The starting design is a 67-residue minibinder that lays two helices against a BrnT family toxin from Aphanothecaceae.

Target sequence: MQIGYDPQKNQKNIVERGLPFDNVIFLNWEQALIRIDDRKDYGEVRYNAFAIGEDGKAYSVTFTIRGDVVWIISFRRARDKERRLYEQRS

Starting binder: QKEKEERRKEKRRKMLRHIARQLVSDLYDYYYRYRRHNHNHDHGKEDEKIKRQYRLVLKFLRKILAQ

A model of the two together, with the target as the first chain:
Amino acid sequence: MQIGYDPQKNQKNIVERGLPFDNVIFLNWEQALIRIDDRKDYGEVRYNAFAIGEDGKAYSVTFTIRGDVVWIISFRRARDKERRLYEQRS
Amino acid sequence: QKEKEERRKEKRRKMLRHIARQLVSDLYDYYYRYRRHNHNHDHGKEDEKIKRQYRLVLKFLRKILAQ
Repeated sequence: MQIGYDPQKNQKNIVERGLPFDNVIFLNWEQALIRIDDRKDYGEVRYNAFAIGEDGKAYSVTFTIRGDVVWIISFRRARDKERRLYEQRS
Repeated sequence: QKEKEERRKEKRRKMLRHIARQLVSDLYDYYYRYRRHNHNHDHGKEDEKIKRQYRLVLKFLRKILAQ
């Protein structure tokens, strides 16, 4: 079982954000909030995860399941609004 | 350096296990609600996507748990 992604999207994310997609493994997944992203018909089921990194910063990950692979679609810093919504939910 | 690679592998396994458990739980809740509304046919395309994803996540979970 592996993490997968489009290599061009990963490289672009490294250049533009300094966030290799492989680094999602360092997020606190035990405390992550994961929701089905049903805002659009993507042709597949997508998930949004909000999680705190080891650096104490908040991140947002969009992913899907393709075969035996967690396929990363996007990985970015969470916006302040998203962090506030996460904190208010508990 | 070999120790750092093993730590990354362990973190990856923990991540994948947690995602699988969370998704099975969320999809099970959705599927259970779908079963109670099964004679309502206006959700056909969405239902097939969810059923397909549920089967994929169960296969994923079985592989993780077999290790």

On the binder's first helix, Met15, Leu16, Ile19 and Leu23 cover a hydrophobic surface that includes target Ile3, Trp29, Phe63, Ile65 and Val70. On its second helix, Gln53 hydrogen-bonds to the backbone of target Ile65, and Phe60 rests on target Met1 and Val70. All structures and outcomes here are computed predictions, untested by experiment.

Each variant is built on and compared with the reference, the best design so far.

## Position 14

What does K14R do on the first helix? Computed binding stays about level. Lys14 has no lasting target contact, while arginine forms a salt bridge with target Glu30. Competition from water may leave that pair worth little, and the mutation is not kept.

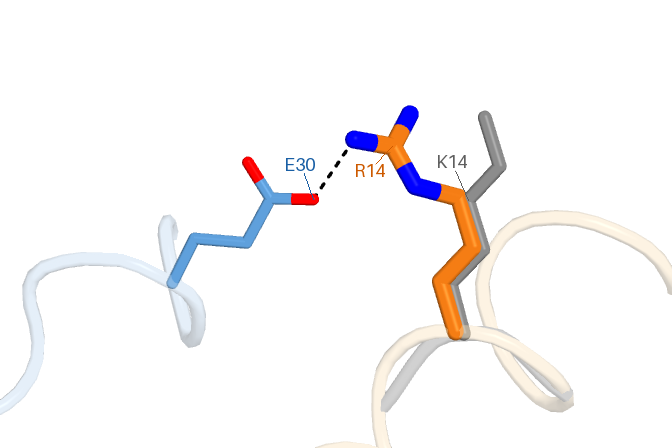
K14R beside target Glu30, with the old side chain gray, the new one orange and target residues blue. These views use one predicted model apiece and draw its polar contacts as dashes; the text goes by what most predictions agree on, which may be fewer bonds.

## Position 46

Does reversing a charge on the second helix, E46K, matter? It is predicted to be harmless but no help. Glu46 makes no steady contact and lysine only grazes target Asp38, so the position appears peripheral. The reference stands.

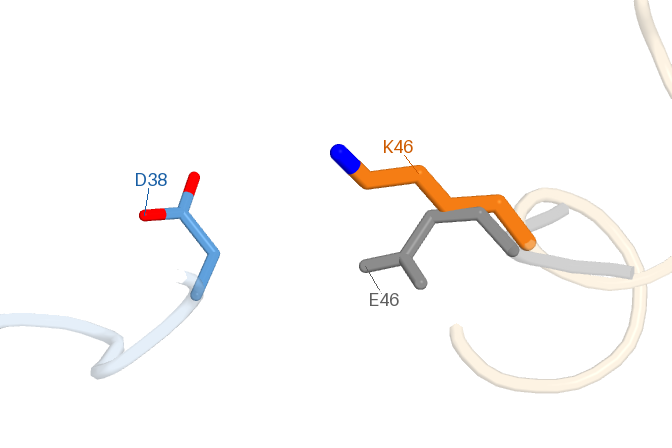
E46K near target Asp38.

## Positions 19 and 60

How do I19R and F60L fare together? Computed binding goes down sharply, and the variant cannot be placed reliably on the target. Binder Ile19 normally sits among target Trp29, Phe63 and Val70, where burying a charge is likely costly. That makes arginine a suspect, though this pair alone cannot assign blame.

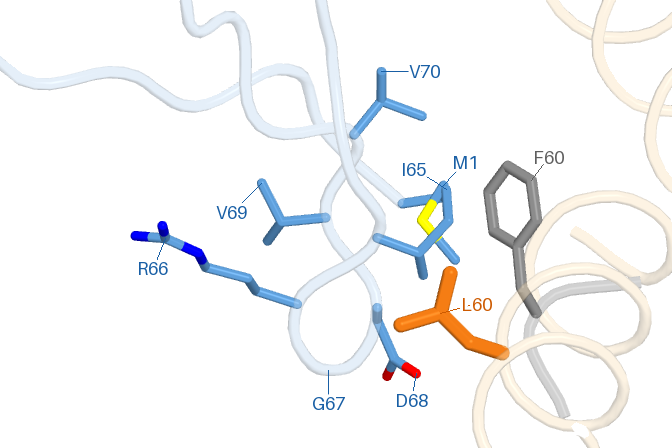
F60L, with the variant laid onto the earlier design's pose, near target Met1, Ile65, Asp68 and Val70.

## Positions 53 and 57

What if the second helix gains aromatic rings through Q53F and V57Y? The pair is predicted to be harmful. Val57 only brushes target Ile65, whereas tyrosine packs against target Tyr47 and hydrogen-bonds to it. Phe53, however, keeps only target Val45, giving up glutamine's contact with Tyr47 and its bond to the Ile65 backbone. The losses may outweigh the gains.

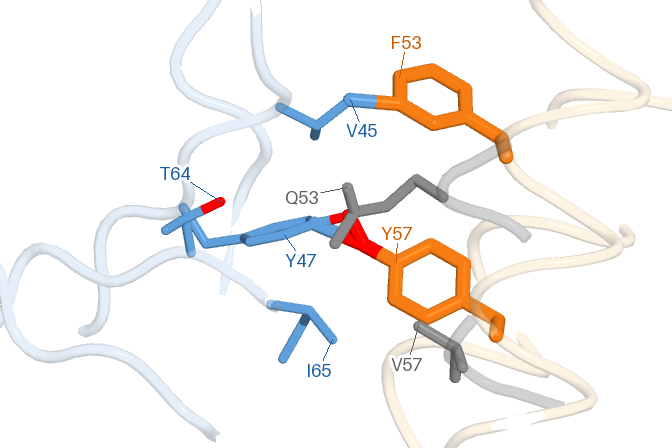
Q53F and V57Y with target Val45, Tyr47, Thr64 and Ile65.

## Positions 12, 16 and 53

What comes of combining R12L, L16M and Q53E? Predicted binding hardly moves, and none is kept. Leu12 retains arginine's contacts with target Ile3 and Ile25, while Met16 extends its reach to target Gln2 and Ile3. Glu53 cannot donate a hydrogen bond as glutamine does, and it trades the backbone bond for one to target Tyr47, which may compensate.

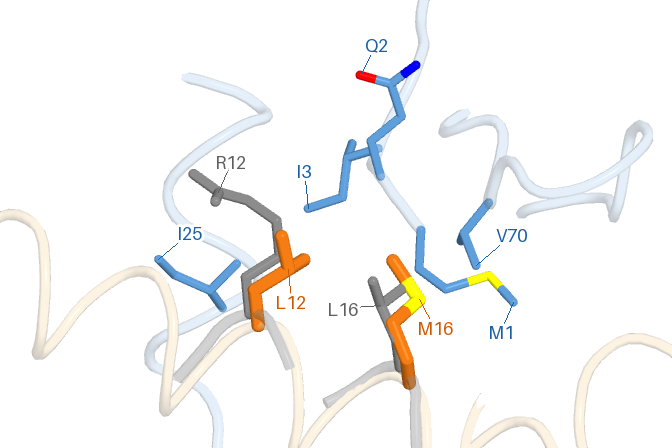
L16M and R12L with target Met1, Gln2, Ile3, Ile25 and Val70.

## Positions 53 and 60

And the aliphatic pair Q53L and F60I? Computed binding goes down steeply, with no dependable pose to inspect. Leucine cannot reproduce the Gln53 bond to target Ile65, and branched isoleucine may fit poorly where Phe60 meets target Met1 and Val70. Either could contribute.

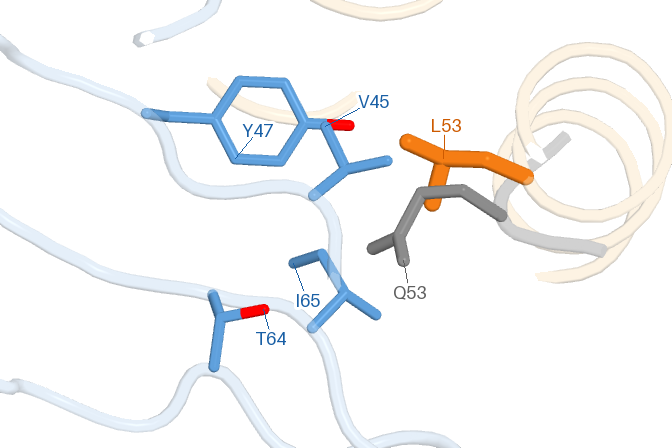
Q53L with target Val45, Tyr47, Thor64 and Ile65.

## Positions 18 and 23

What happens when H18Y enlarges one first-helix side chain and L23A shrinks another? The predicted effect is neutral, so the reference stays. Tyr18 adds contact with target Ile34 and moves histidine's backbone hydrogen bond from target Trp29 to Ala32. Ala23 keeps target Tyr47 but loses Ile65. Gain and loss may cancel.

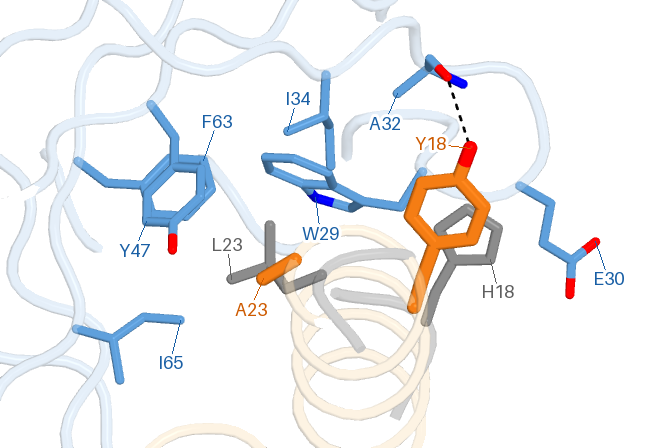
H18Y and L23A with target Trp29, Ala32, Ile34, Tyr47 and Ile65.

## Positions 23 and 49

Suppose L23A comes with K49L instead: what then? Again computed binding holds steady, and neither is kept. Ala23 loses target Ile65 as before, while Leu49 exchanges a salt bridge to target Asp41 for contact with Gly43. That bridge seems dispensable.

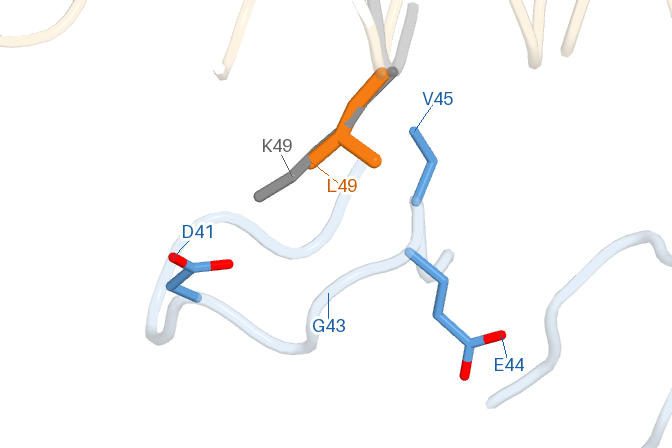
K49L with target Asp41, Gly43, Glu44 and Val45.

## Positions 56 and 59

Do L56I and K59M, on the second helix, change anything? They are predicted to be harmless, without earning a place. Leu56 skims target Gly67, whereas isoleucine settles against target Ile65. Neither residue at binder position 59 holds a steady contact. Extra packing evidently need not raise predicted binding.

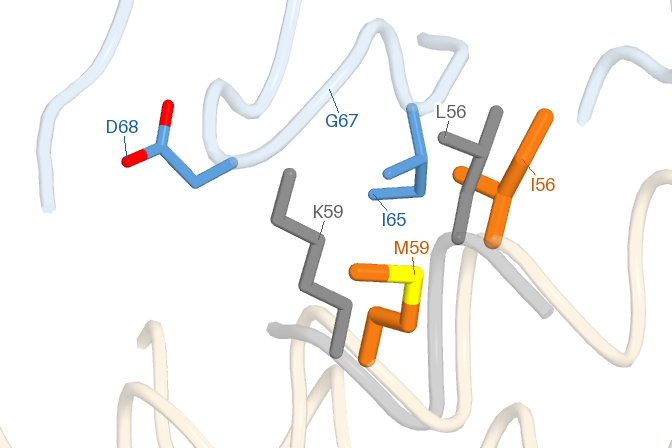
L56I and K59M with target Ile65, Gly67 and Asp68.

## Positions 11, 12 and 26

What if K11A, R12L and D26L remove charges along the first helix? Computed binding goes up, and this variant becomes the reference. Asp26 scarcely reaches target Ile34, but leucine lies against Ile34, Arg35, Ile36 and Tyr47, a strand surface suited to a nonpolar partner.

Ala11 still touches target Ile25 and Phe26 without lysine's salt bridge to Glu54, and Leu12 keeps target Ile25 but loses Ile3. The bond to the target's Trp29 backbone passes from binder His18 to Gln22. Leu26 is a plausible source of the gain, but it is not tested alone.

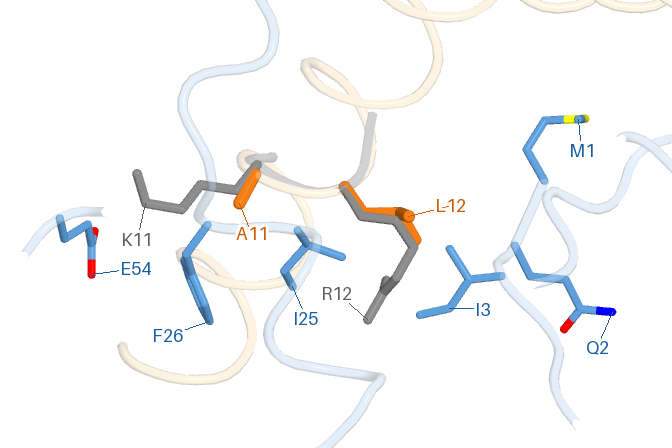
K11A and R12L with target Ile3, Ile25, Phe26 and Glu54.

## Positions 26 and 57

How does added bulk, through L26F and V57I, play out? Computed binding goes down. Of leucine's partners, binder Phe26 keeps only target Ile36, suggesting that the rigid ring fits less well. Ile57 touches target Ile65 just as valine does, but binder Gln53 loses its backbone bond there, another possible cost.

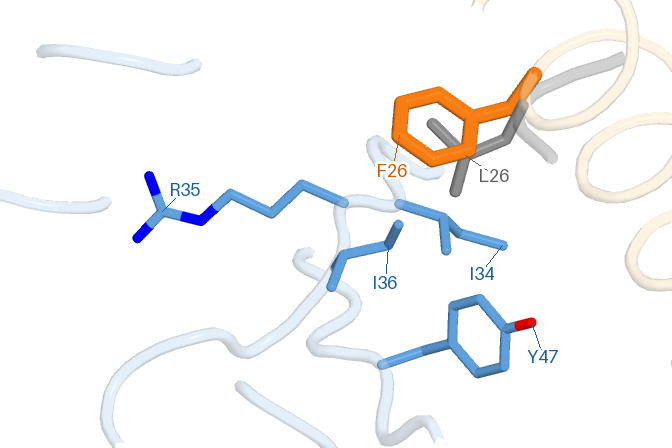
L26F with target Ile34, Arg35, Ile36 and Tyr47.

## Positions 23, 27 and 60

What about trimming side chains with L23A, L27A and F60L? This is predicted to be very harmful. Ala23 loses target Phe63 and Ile65, Ala27 loses target Tyr47, and Leu60 loses target Val70. Binder Gln53 also gives up its backbone bond. Thinning several hydrophobic contacts at once probably leaves the helices poorly supported.

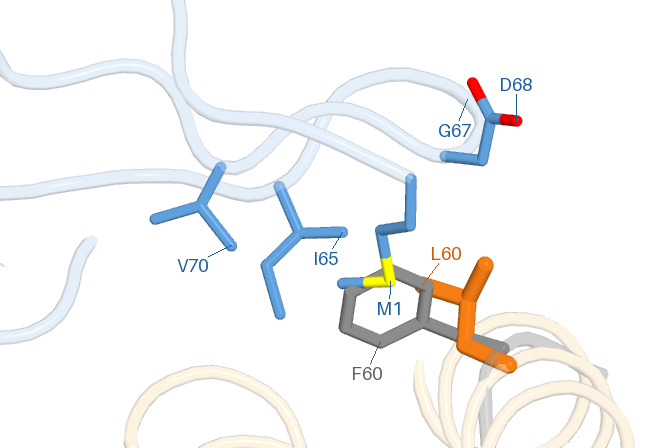
F60L with target Met1, Ile65, Gly67, Asp68 and Val70.

## Position 63

What does K63E do near the binder's C-terminus? Predicted binding is about unchanged, and lysine stays. Contact with target Met1 persists, while the salt bridge to target Asp68 gives way to neighbouring negative charges. The contacts do not explain why this costs so little.

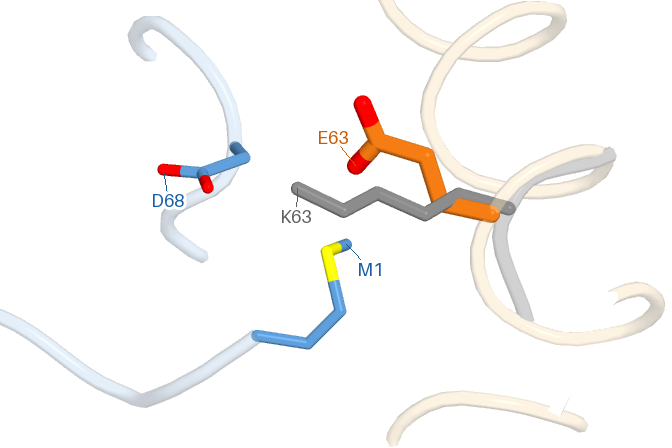
K63E with target Met1 and Asp68.

## Position 60

And F60L by itself? It is predicted to be helpful and joins the reference. Phe60 touches target Met1, Asp68 and Val70, whereas leucine keeps only Met1, so the contacts offer no clear reason for the gain. The earlier setbacks involving F60L probably arise from its companion mutations or from the combinations.

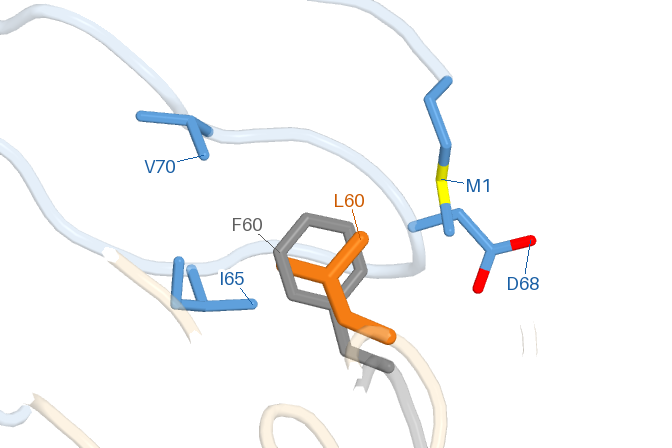
F60L with target Met1, Ile65, Asp68 and Val70.

## Positions 7 and 26

What follows from R7K and L26G on the first helix? Computed binding goes down a long way. Arg7 lies against target Phe26 and forms a salt bridge with Glu54, but lysine hardly reaches either. Gly26 abandons leucine's patch, only grazing target Ile36, and glycine may also loosen the helix. Both mutations could share the blame.

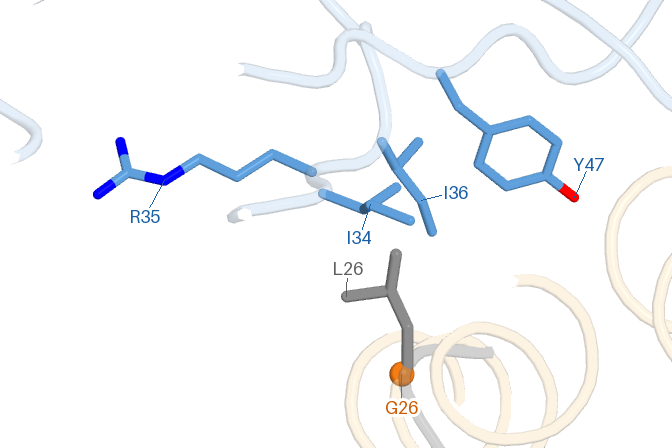
L26G with target Ile34, Arg35, Ile36 and Tyr47.

## Positions 49 and 57

Where do K49L and V57A take the design? Computed binding goes up, and both are kept. Leu49 retains contact with target Glu44 while losing Gly43 and the Asp41 salt bridge. Ala57, like valine, only brushes target Ile65. These contacts do not explain the gain, although alanine's stronger preference for helices might contribute.

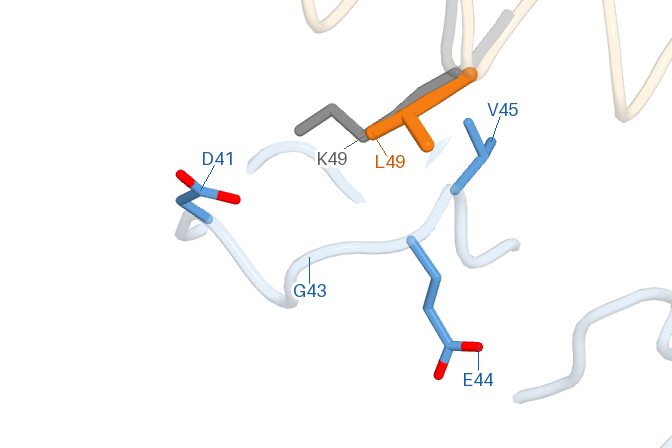
K49L beside target Asp41, Gly43, Glu44 and Val45.

## What the target wants

The best design carries K11A, R12L, D26L, K49L, V57A and F60L. Its predicted binding is far better than that of the start, and its interface is modelled with confidence.

Final binder: QKEKEERRKEALRKMLRHIARQLVSLLYDYYYRYRRHNHNHDHGKEDELIKRQYRLALKLLRKILAQ

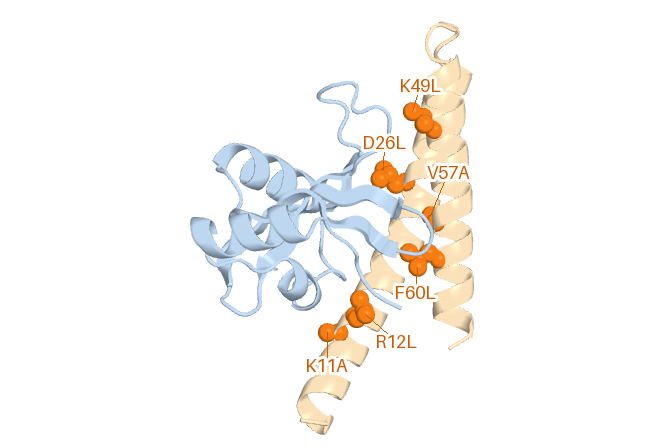
The whole final complex, with the target pale blue, the binder pale orange and side chains that differ from the start as orange spheres.

The predictions favor a hydrophobic face on the first helix, with binder Met15, Leu16, Ile19, Leu23 and Leu27 covering the surface around target Trp29, Tyr47, Phe63 and Val70. Leucine at binder position 26 extends that face over target Ile34 to Ile36. On the second helix, they favor leucine over phenylalanine at 60, and Leu49 together with Ala57.

The favored design also keeps polar anchors: binder Gln22 and Gln53 bond to the backbones of target Trp29 and Ile65, and binder Arg7 pairs with target Glu54. Salt bridges from binder positions 14, 49 and 63 appear to offer little. Judging from combined mutations, the predictions argue against a charge at 19, glycine or phenylalanine at 26, a nonpolar residue at 53, and shrinking 23 and 27 together.